Design review: a nanobody against YoeB

A glutamate on a helix near the target's N terminus stood out at this site, met in the starting model by both a CDR2 histidine and a framework arginine of the nanobody. The target was the putative mRNA interferase YoeB from Enterobacterales. All structures and binding outcomes here were predicted by computer, and none was measured.

Target sequence: MTPRITPEAQADIDFWKQNDPKVKQKIDTLVRDALEHPFQGLGKPEALKHHKPLWSRRITKEHRLVYYIKDDSLIIVSCRYHYVNL

Starting nanobody: QVQLQESGGGLVQPGGSLRLSCAASGFTHGIISMSWVRQAPGEGREWVSGILHVDGSTDYADSVKGRFTIARDNVKNTLYLLMDSLKSDDTAVYYCAKNFPPEARVPLSEIDSWGQGTQVTVSS

In silico complex, binder last:
Amino acid sequence: MTPRITPEAQADIDFWKQNDPKVKQKIDTLVRDALEHPFQGLGKPEALKHHKPLWSRRITKEHRLVYYIKDDSLIIVSCRYHYVNL
Amino acid sequence: QVQLQESGGGLVQPGGSLRLSCAASGFTHGIISMSWVRQAPGEGREWVSGILHVDGSTDYADSVKGRFTIARDNVKNTLYLLMDSLKSDDTAVYYCAKNFPPEARVPLSEIDSWGQGTQVTVSS
């Protein structure tokens, strides 16, 4: 499965690289796990039923990795803030 | 929630050009794709163009292909519709829309959020 990142998610990643490398490491761990099993594993994966096709994994209490699957790709759309603001 | 505000509409002559803008504010994370949709007087809504955010791929309704260009400024969170070679039957209210389906072209029933629209009038 191929990882892909929206421009918005790339800005989130750049923010974490600059401001909190431990959070960036957590995101990398979650992305690797999601590439192997997109719907189970680390970070309490959860389908966002009111925001299909989105899935969420927990980075911290306040931040979520939000992604979807299409054409054998994992597409990351956000890794900053909580999905309750969607 | 995302808030979508269209601008740039107006009165133009046939053959003229116009650029519509859609500023996204509020919660703008997690957007998968966006569209322009129009509604001519007395008609239903017609999907015009869309863009998929992950790769910038675009699609267009046949009625506007080659004349209209959809574009996005990721820094400003602004979606554009560049309209060239305008015809009288392009007269409509144009809406900016956010969708969740991971496609540049989406059915109207799959649109999550709409702006209030901006009027484009093409008249000689």

Numbering ran sequentially along each chain and followed no antibody scheme. Every mutation was made in the nanobody, on the best design so far, called the current lead.

1. Glycine 30 to isoleucine, aspartate 55 to alanine and glutamate 103 to glutamine came together. Gly30 had grazed target Val77, Ser78 and Leu86, while Asp55 and Glu103 had formed salt bridges with target Arg4 and Lys70, respectively. The mutations compromised predicted affinity and were dropped. The variant could not be placed reliably. Removing the acidic partners of those basic residues was a plausible cause, though no mutation was isolated.

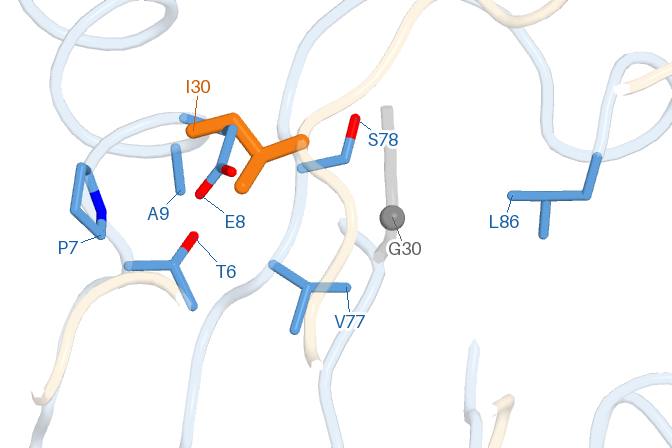
Glycine 30 to isoleucine, overlaid on the earlier pose near target Val77, Ser78 and Leu86, with the old residue gray, the new orange and the target blue. Here and below, any dashes link polar atoms that lie close in one sampled model; the description keeps to bonds found in a majority of the models.

2. Histidine 29 to phenylalanine changed a CDR1 residue that had hydrogen-bonded to target Asp12 and rested against Tyr81. It was a loss for predicted binding. No dependable pose emerged, perhaps because a phenyl ring could offer the aspartate no hydrogen bond.

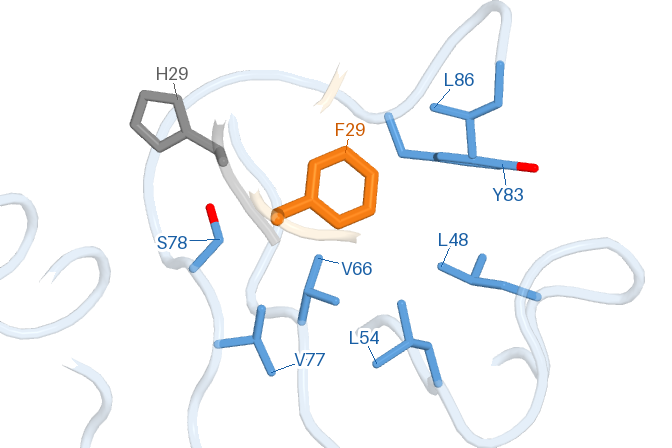
Histidine 29 to phenylalanine, with target Leu48, Leu54, Val66, Val77 and Tyr83.

3. Histidine 53 to asparagine replaced the CDR2 residue hydrogen-bonded to target Glu8. In a word, predicted binding was better, and this became the current lead. Asn53 kept the bond. Binder His29 gained packing with target Glu8 and Ser78 but left Tyr81, and binder Phe27 traded target Tyr81 and Asn85 for Tyr83. The smaller amide may have satisfied the glutamate while letting CDR1 settle differently.

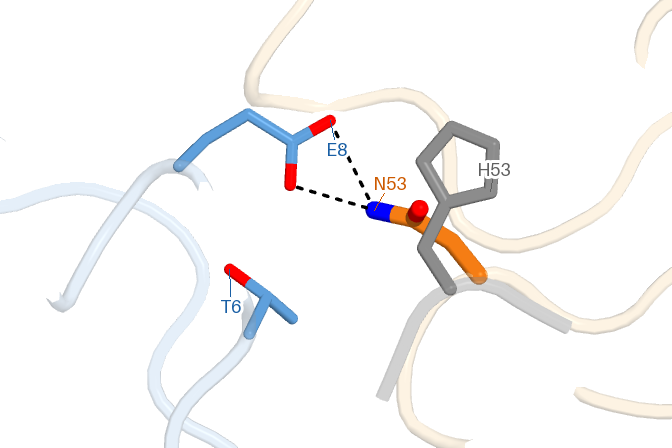
Histidine 53 to asparagine, with target Thr6 and Glu8.

4. Proline 102 to tyrosine altered a CDR3 residue that had lain against target Tyr68 and Lys70, its backbone hydrogen-bonded to the lysine. With this mutation, modelled binding weakened sharply. The complex had no trustworthy arrangement. Proline's compact, rigid ring had probably held the loop in a shape that tyrosine could not maintain.

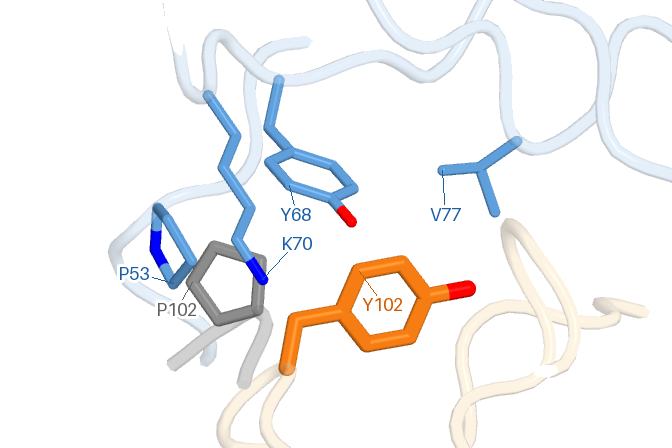
Proline 102 to tyrosine, with target Pro53, Tyr68, Lys70 and Val77.

5. Phenylalanine 100 to leucine shrank a CDR3 side chain that had leaned on target Lys52. Once it was made, binding was expected to be far poorer. The nanobody's placement was uncertain. In this version of the interface, the broad aromatic ring may have supplied support that leucine could not.

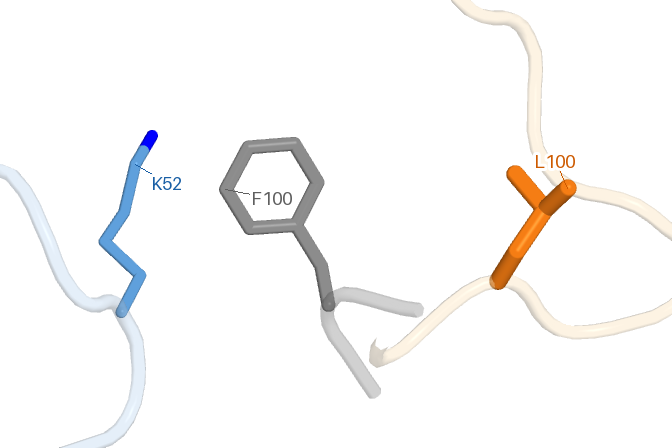
Phenylalanine 100 to leucine, overlaid on the earlier pose beside target Lys52.

6. Alanine 104 to glycine removed a CDR3 methyl group with no lasting target contact. It greatly weakened predicted binding. No reliable pose resulted, and contacts did not explain the loss, although glycine may have made the loop too flexible.

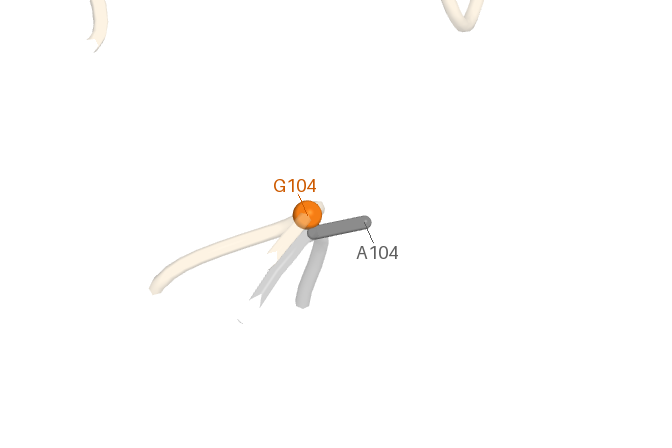
Alanine 104 to glycine, with no target residue near enough to draw.

7. Glutamate 103 to aspartate shortened the CDR3 acid paired with target Lys70. The mutation left predicted affinity about the same, and the current lead kept glutamate. Asp103 formed the same salt bridge, suggesting that charge mattered more here than reach.

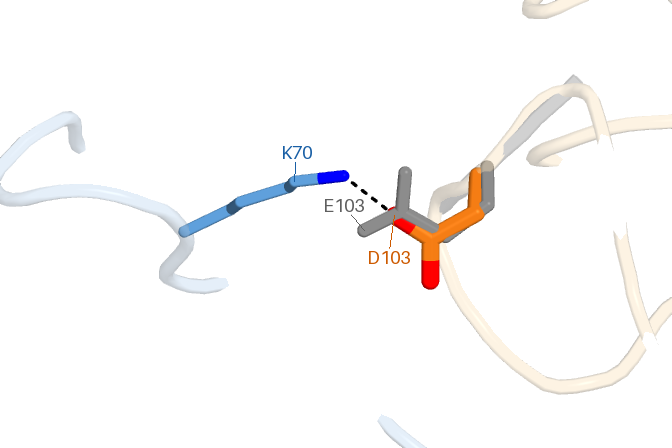
Glutamate 103 to aspartate, with target Lys70.

8. Glycine 30 to phenylalanine in CDR1 came with phenylalanine 100 to leucine and proline 101 to threonine in CDR3. Gly30 had only brushed target Leu54 and Val77, Phe100 had rested on target Lys52, and Pro101 had made no steady contact. The set was a large gain for predicted binding and became the current lead. Phe30 nestled among target Leu48, His51, Leu54, Val66, Val77 and Tyr83, Leu100 skimmed target Pro53, and Thr101 found no regular partner. Binder Asp55 added packing against target Arg4, while binder Phe27 lost target Tyr83. Covering a largely hydrophobic patch with a ring plausibly helped, but the credit could not be assigned to any one mutation. Leu100, damaging alone in round 5, was tolerated in this company.

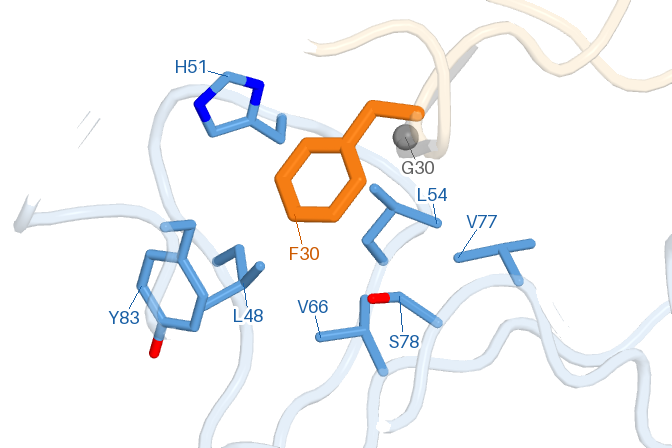
Glycine 30 to phenylalanine, with target Leu48, His51, Leu54, Val66, Val77 and Tyr83.

9. Leucine 52 to tryptophan enlarged a CDR2 residue that had scarcely reached target Tyr68 and Lys70. Put briefly, predicted binding was far worse. No convincing complex formed, possibly because the indole crowded the target or the neighboring binder loops.

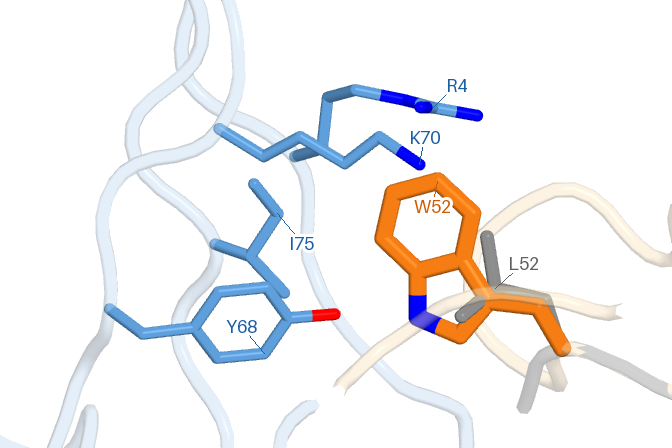
Leucine 52 to tryptophan, overlaid on the earlier pose near target Arg4, Tyr68, Lys70 and Ile75.

10. Valine 54 to asparagine changed a CDR2 residue seated against target Arg4, Thr6 and Ile75. With asparagine there, computed binding fell steeply. Asn54 retained only Ile75, and binder Asp55 lost its packing and salt bridge with target Arg4. Binder Ile32 also left target Pro53, while binder His29 regained target Tyr81. Valine's branched, nonpolar shape had probably seated the loop so that the adjacent acid could reach the arginine.

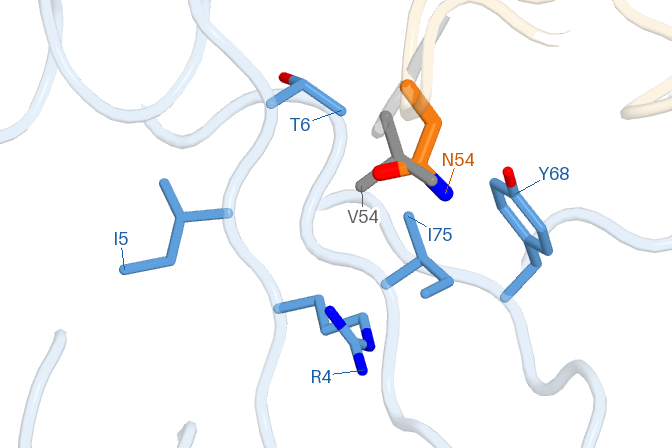
Valine 54 to asparagine, with target Arg4, Thr6 and Ile75.

11. Histidine 29 to asparagine replaced a ring that had touched target Glu8, Asp12 and Ser78 and hydrogen-bonded to Asp12. After this change, binding was expected to be poorer. Asn29 kept that bond and added one to the backbone of target Val77, but packed only against Glu8 and Ser78. Hydrogen bonding apparently could not replace the ring's fit against the aspartate.

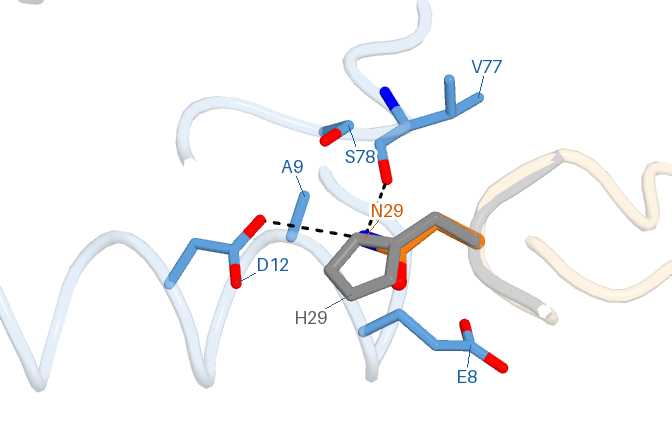
Histidine 29 to asparagine, with target Glu8, Asp12, Val77 and Ser78.

12. Isoleucine 32 to histidine, asparagine 53 to glutamate and proline 102 to leucine altered every CDR. Ile32 had contacted target Pro53, Leu54 and Tyr68, Asn53 had bonded to target Glu8, and Pro102 had engaged target Tyr68 and Lys70. The combination severely weakened predicted binding. Its pose was unresolved. Repulsion between binder Glu53 and target Glu8, poorer hydrophobic packing or a looser CDR3 could each have contributed.

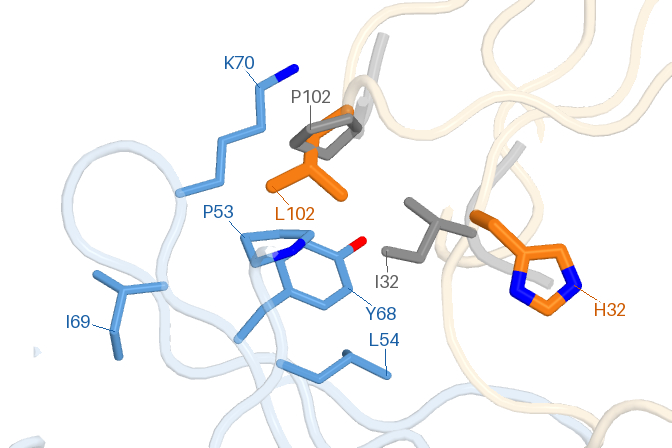
Proline 102 to leucine and isoleucine 32 to histidine, overlaid on the earlier pose near target Pro53, Leu54, Tyr68 and Lys70.

13. Phenylalanine 27 to glutamate put a charge where a CDR1 ring had lain against target Leu86. The mutation badly compromised predicted affinity. Glu27 merely grazed target His51, Tyr83 and Val84. Binder His29 lost its packing with target Glu8 and its bond to Asp12, and target Val77 passed from binder Phe30 to Ile32. A carboxylate probably suited the leucine poorly, unsettling the rest of CDR1.

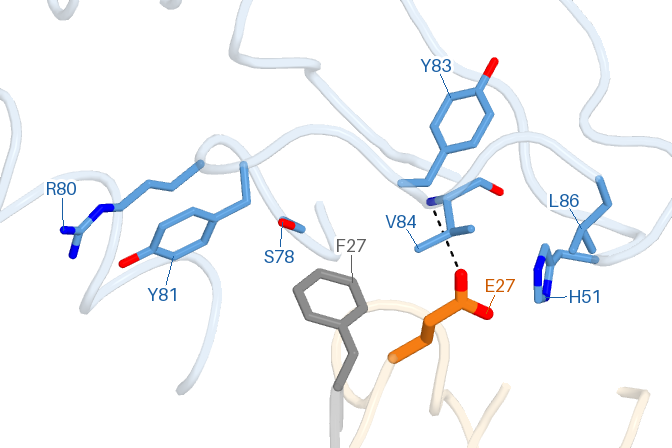
Phenylalanine 27 to glutamate, with target His51, Tyr83, Val84 and Leu86.

14. Glutamate 103 to tryptophan exchanged the salt-bridge partner of target Lys70 for an aromatic residue. It was a large loss for modelled binding. Trp103 lay against the lysine without pairing its charge, and binder Asp55 lost its packing with target Arg4. Together with round 7, this suggested a need for an acid here.

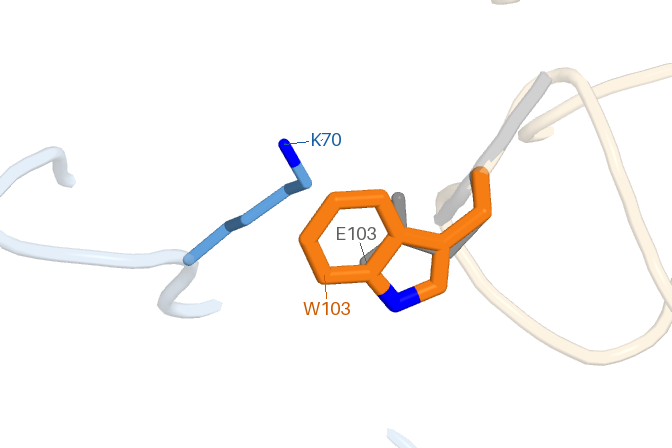
Glutamate 103 to tryptophan, with target Lys70.

15. Histidine 29 to lysine revisited the residue that had touched target Glu8 and Ser78 and bonded to Asp12. The prediction, in a word, was worse. Lys29 formed a salt bridge with target Asp12 and hydrogen bonds to Ser78 and the Arg80 backbone, but packed only against Ser78. These polar links may not have repaid the lost ring packing and the cost of immobilizing a flexible, charged chain.

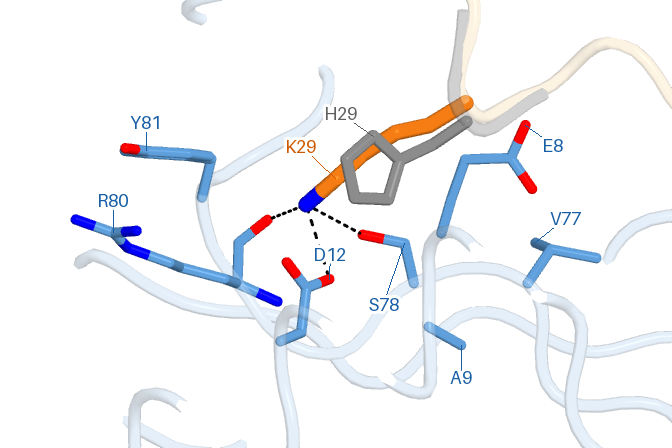
Histidine 29 to lysine, with target Glu8, Asp12, Ser78 and Arg80.

16. Phenylalanine 27 to tryptophan, histidine 29 to tryptophan and phenylalanine 30 to methionine reshaped CDR1. The old residues had respectively engaged target Leu86, the polar cluster around Asp12 and the hydrophobic patch around Leu54. With these mutations, predicted binding weakened greatly. Trp27 kept Leu86, but Trp29 left Glu8 and Asp12 to lie against target Val66, Ser78, Tyr83 and Leu86. Met30 reached only target His51 and Leu54, and binder Ile32 lost Leu54. The missing aspartate bond and rearranged packing were both plausible causes, and could not be separated.

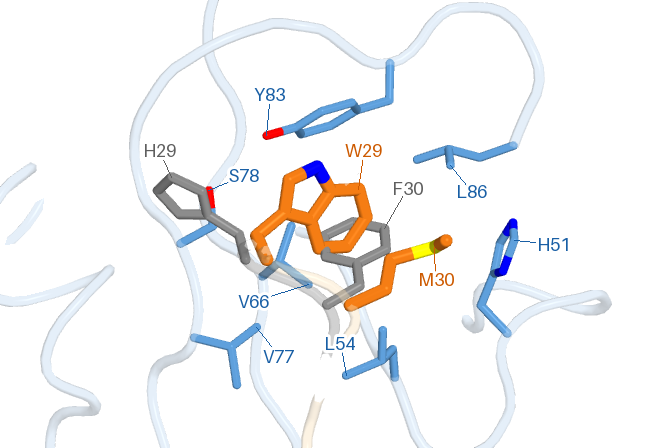
Histidine 29 to tryptophan and phenylalanine 30 to methionine, with target His51, Leu54, Val66, Tyr83 and Leu86.

17. Asparagine 99 to serine trimmed a CDR3 residue with no persistent target contact. With serine in place, binding was expected to be better, and the mutation was kept. Ser99 also made no steady contact. Elsewhere, binder His29, Ile32 and Leu100 gained target Tyr81, Val77 and His51, respectively, while binder Phe30 lost target Leu48 and Val77, and Ile32 lost target Pro53. The contacts gave no clear explanation, though a shift in loop shape was possible.

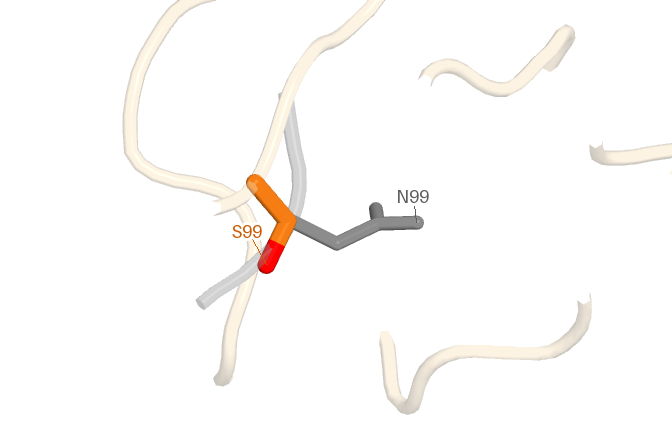
Asparagine 99 to serine, with no target residue near enough to draw.

The best design came from round 17 and carried Phe30, Asn53, Ser99, Leu100 and Thr101. Its interface was confidently modelled, and its predicted binding was far better than at the start.

Final nanobody: QVQLQESGGGLVQPGGSLRLSCAASGFTHFIISMSWVRQAPGEGREWVSGILNVDGSTDYADSVKGRFTIARDNVKNTLYLLMDSLKSDDTAVYYCAKSLTPEARVPLSEIDSWGQGTQVTVSS

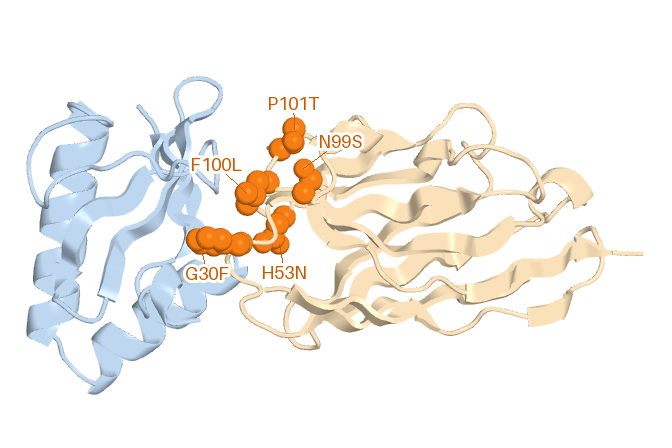
The whole final complex, with the target pale blue, the binder pale orange and side chains that differ from the start as orange spheres.

The predictions favored hydrophobic packing flanked by matched polar groups. In binder CDR1, that meant an aromatic ring at 30 against target His51, Leu54, Val66 and Tyr83, another at 27 against target Tyr81 and Leu86, and histidine at 29 bonded to target Asp12, with Ile32 retained beside target Tyr68 and Val77. In CDR2, they favored a small amide at 53, sharing target Glu8 with binder Arg72, and a compact nonpolar residue at 54, next to the acid at 55 that paired with target Arg4. In CDR3, they favored serine at 99, proline at 102 against target Tyr68, and either acid at 103 for target Lys70. They weighed against tryptophan at binder position 52, glycine at 104, polar replacements at 27 or 54, losing the charge at 103, and trading binder His29 for extra polar bonds. Leucine at 100 was acceptable only alongside the other round 8 mutations.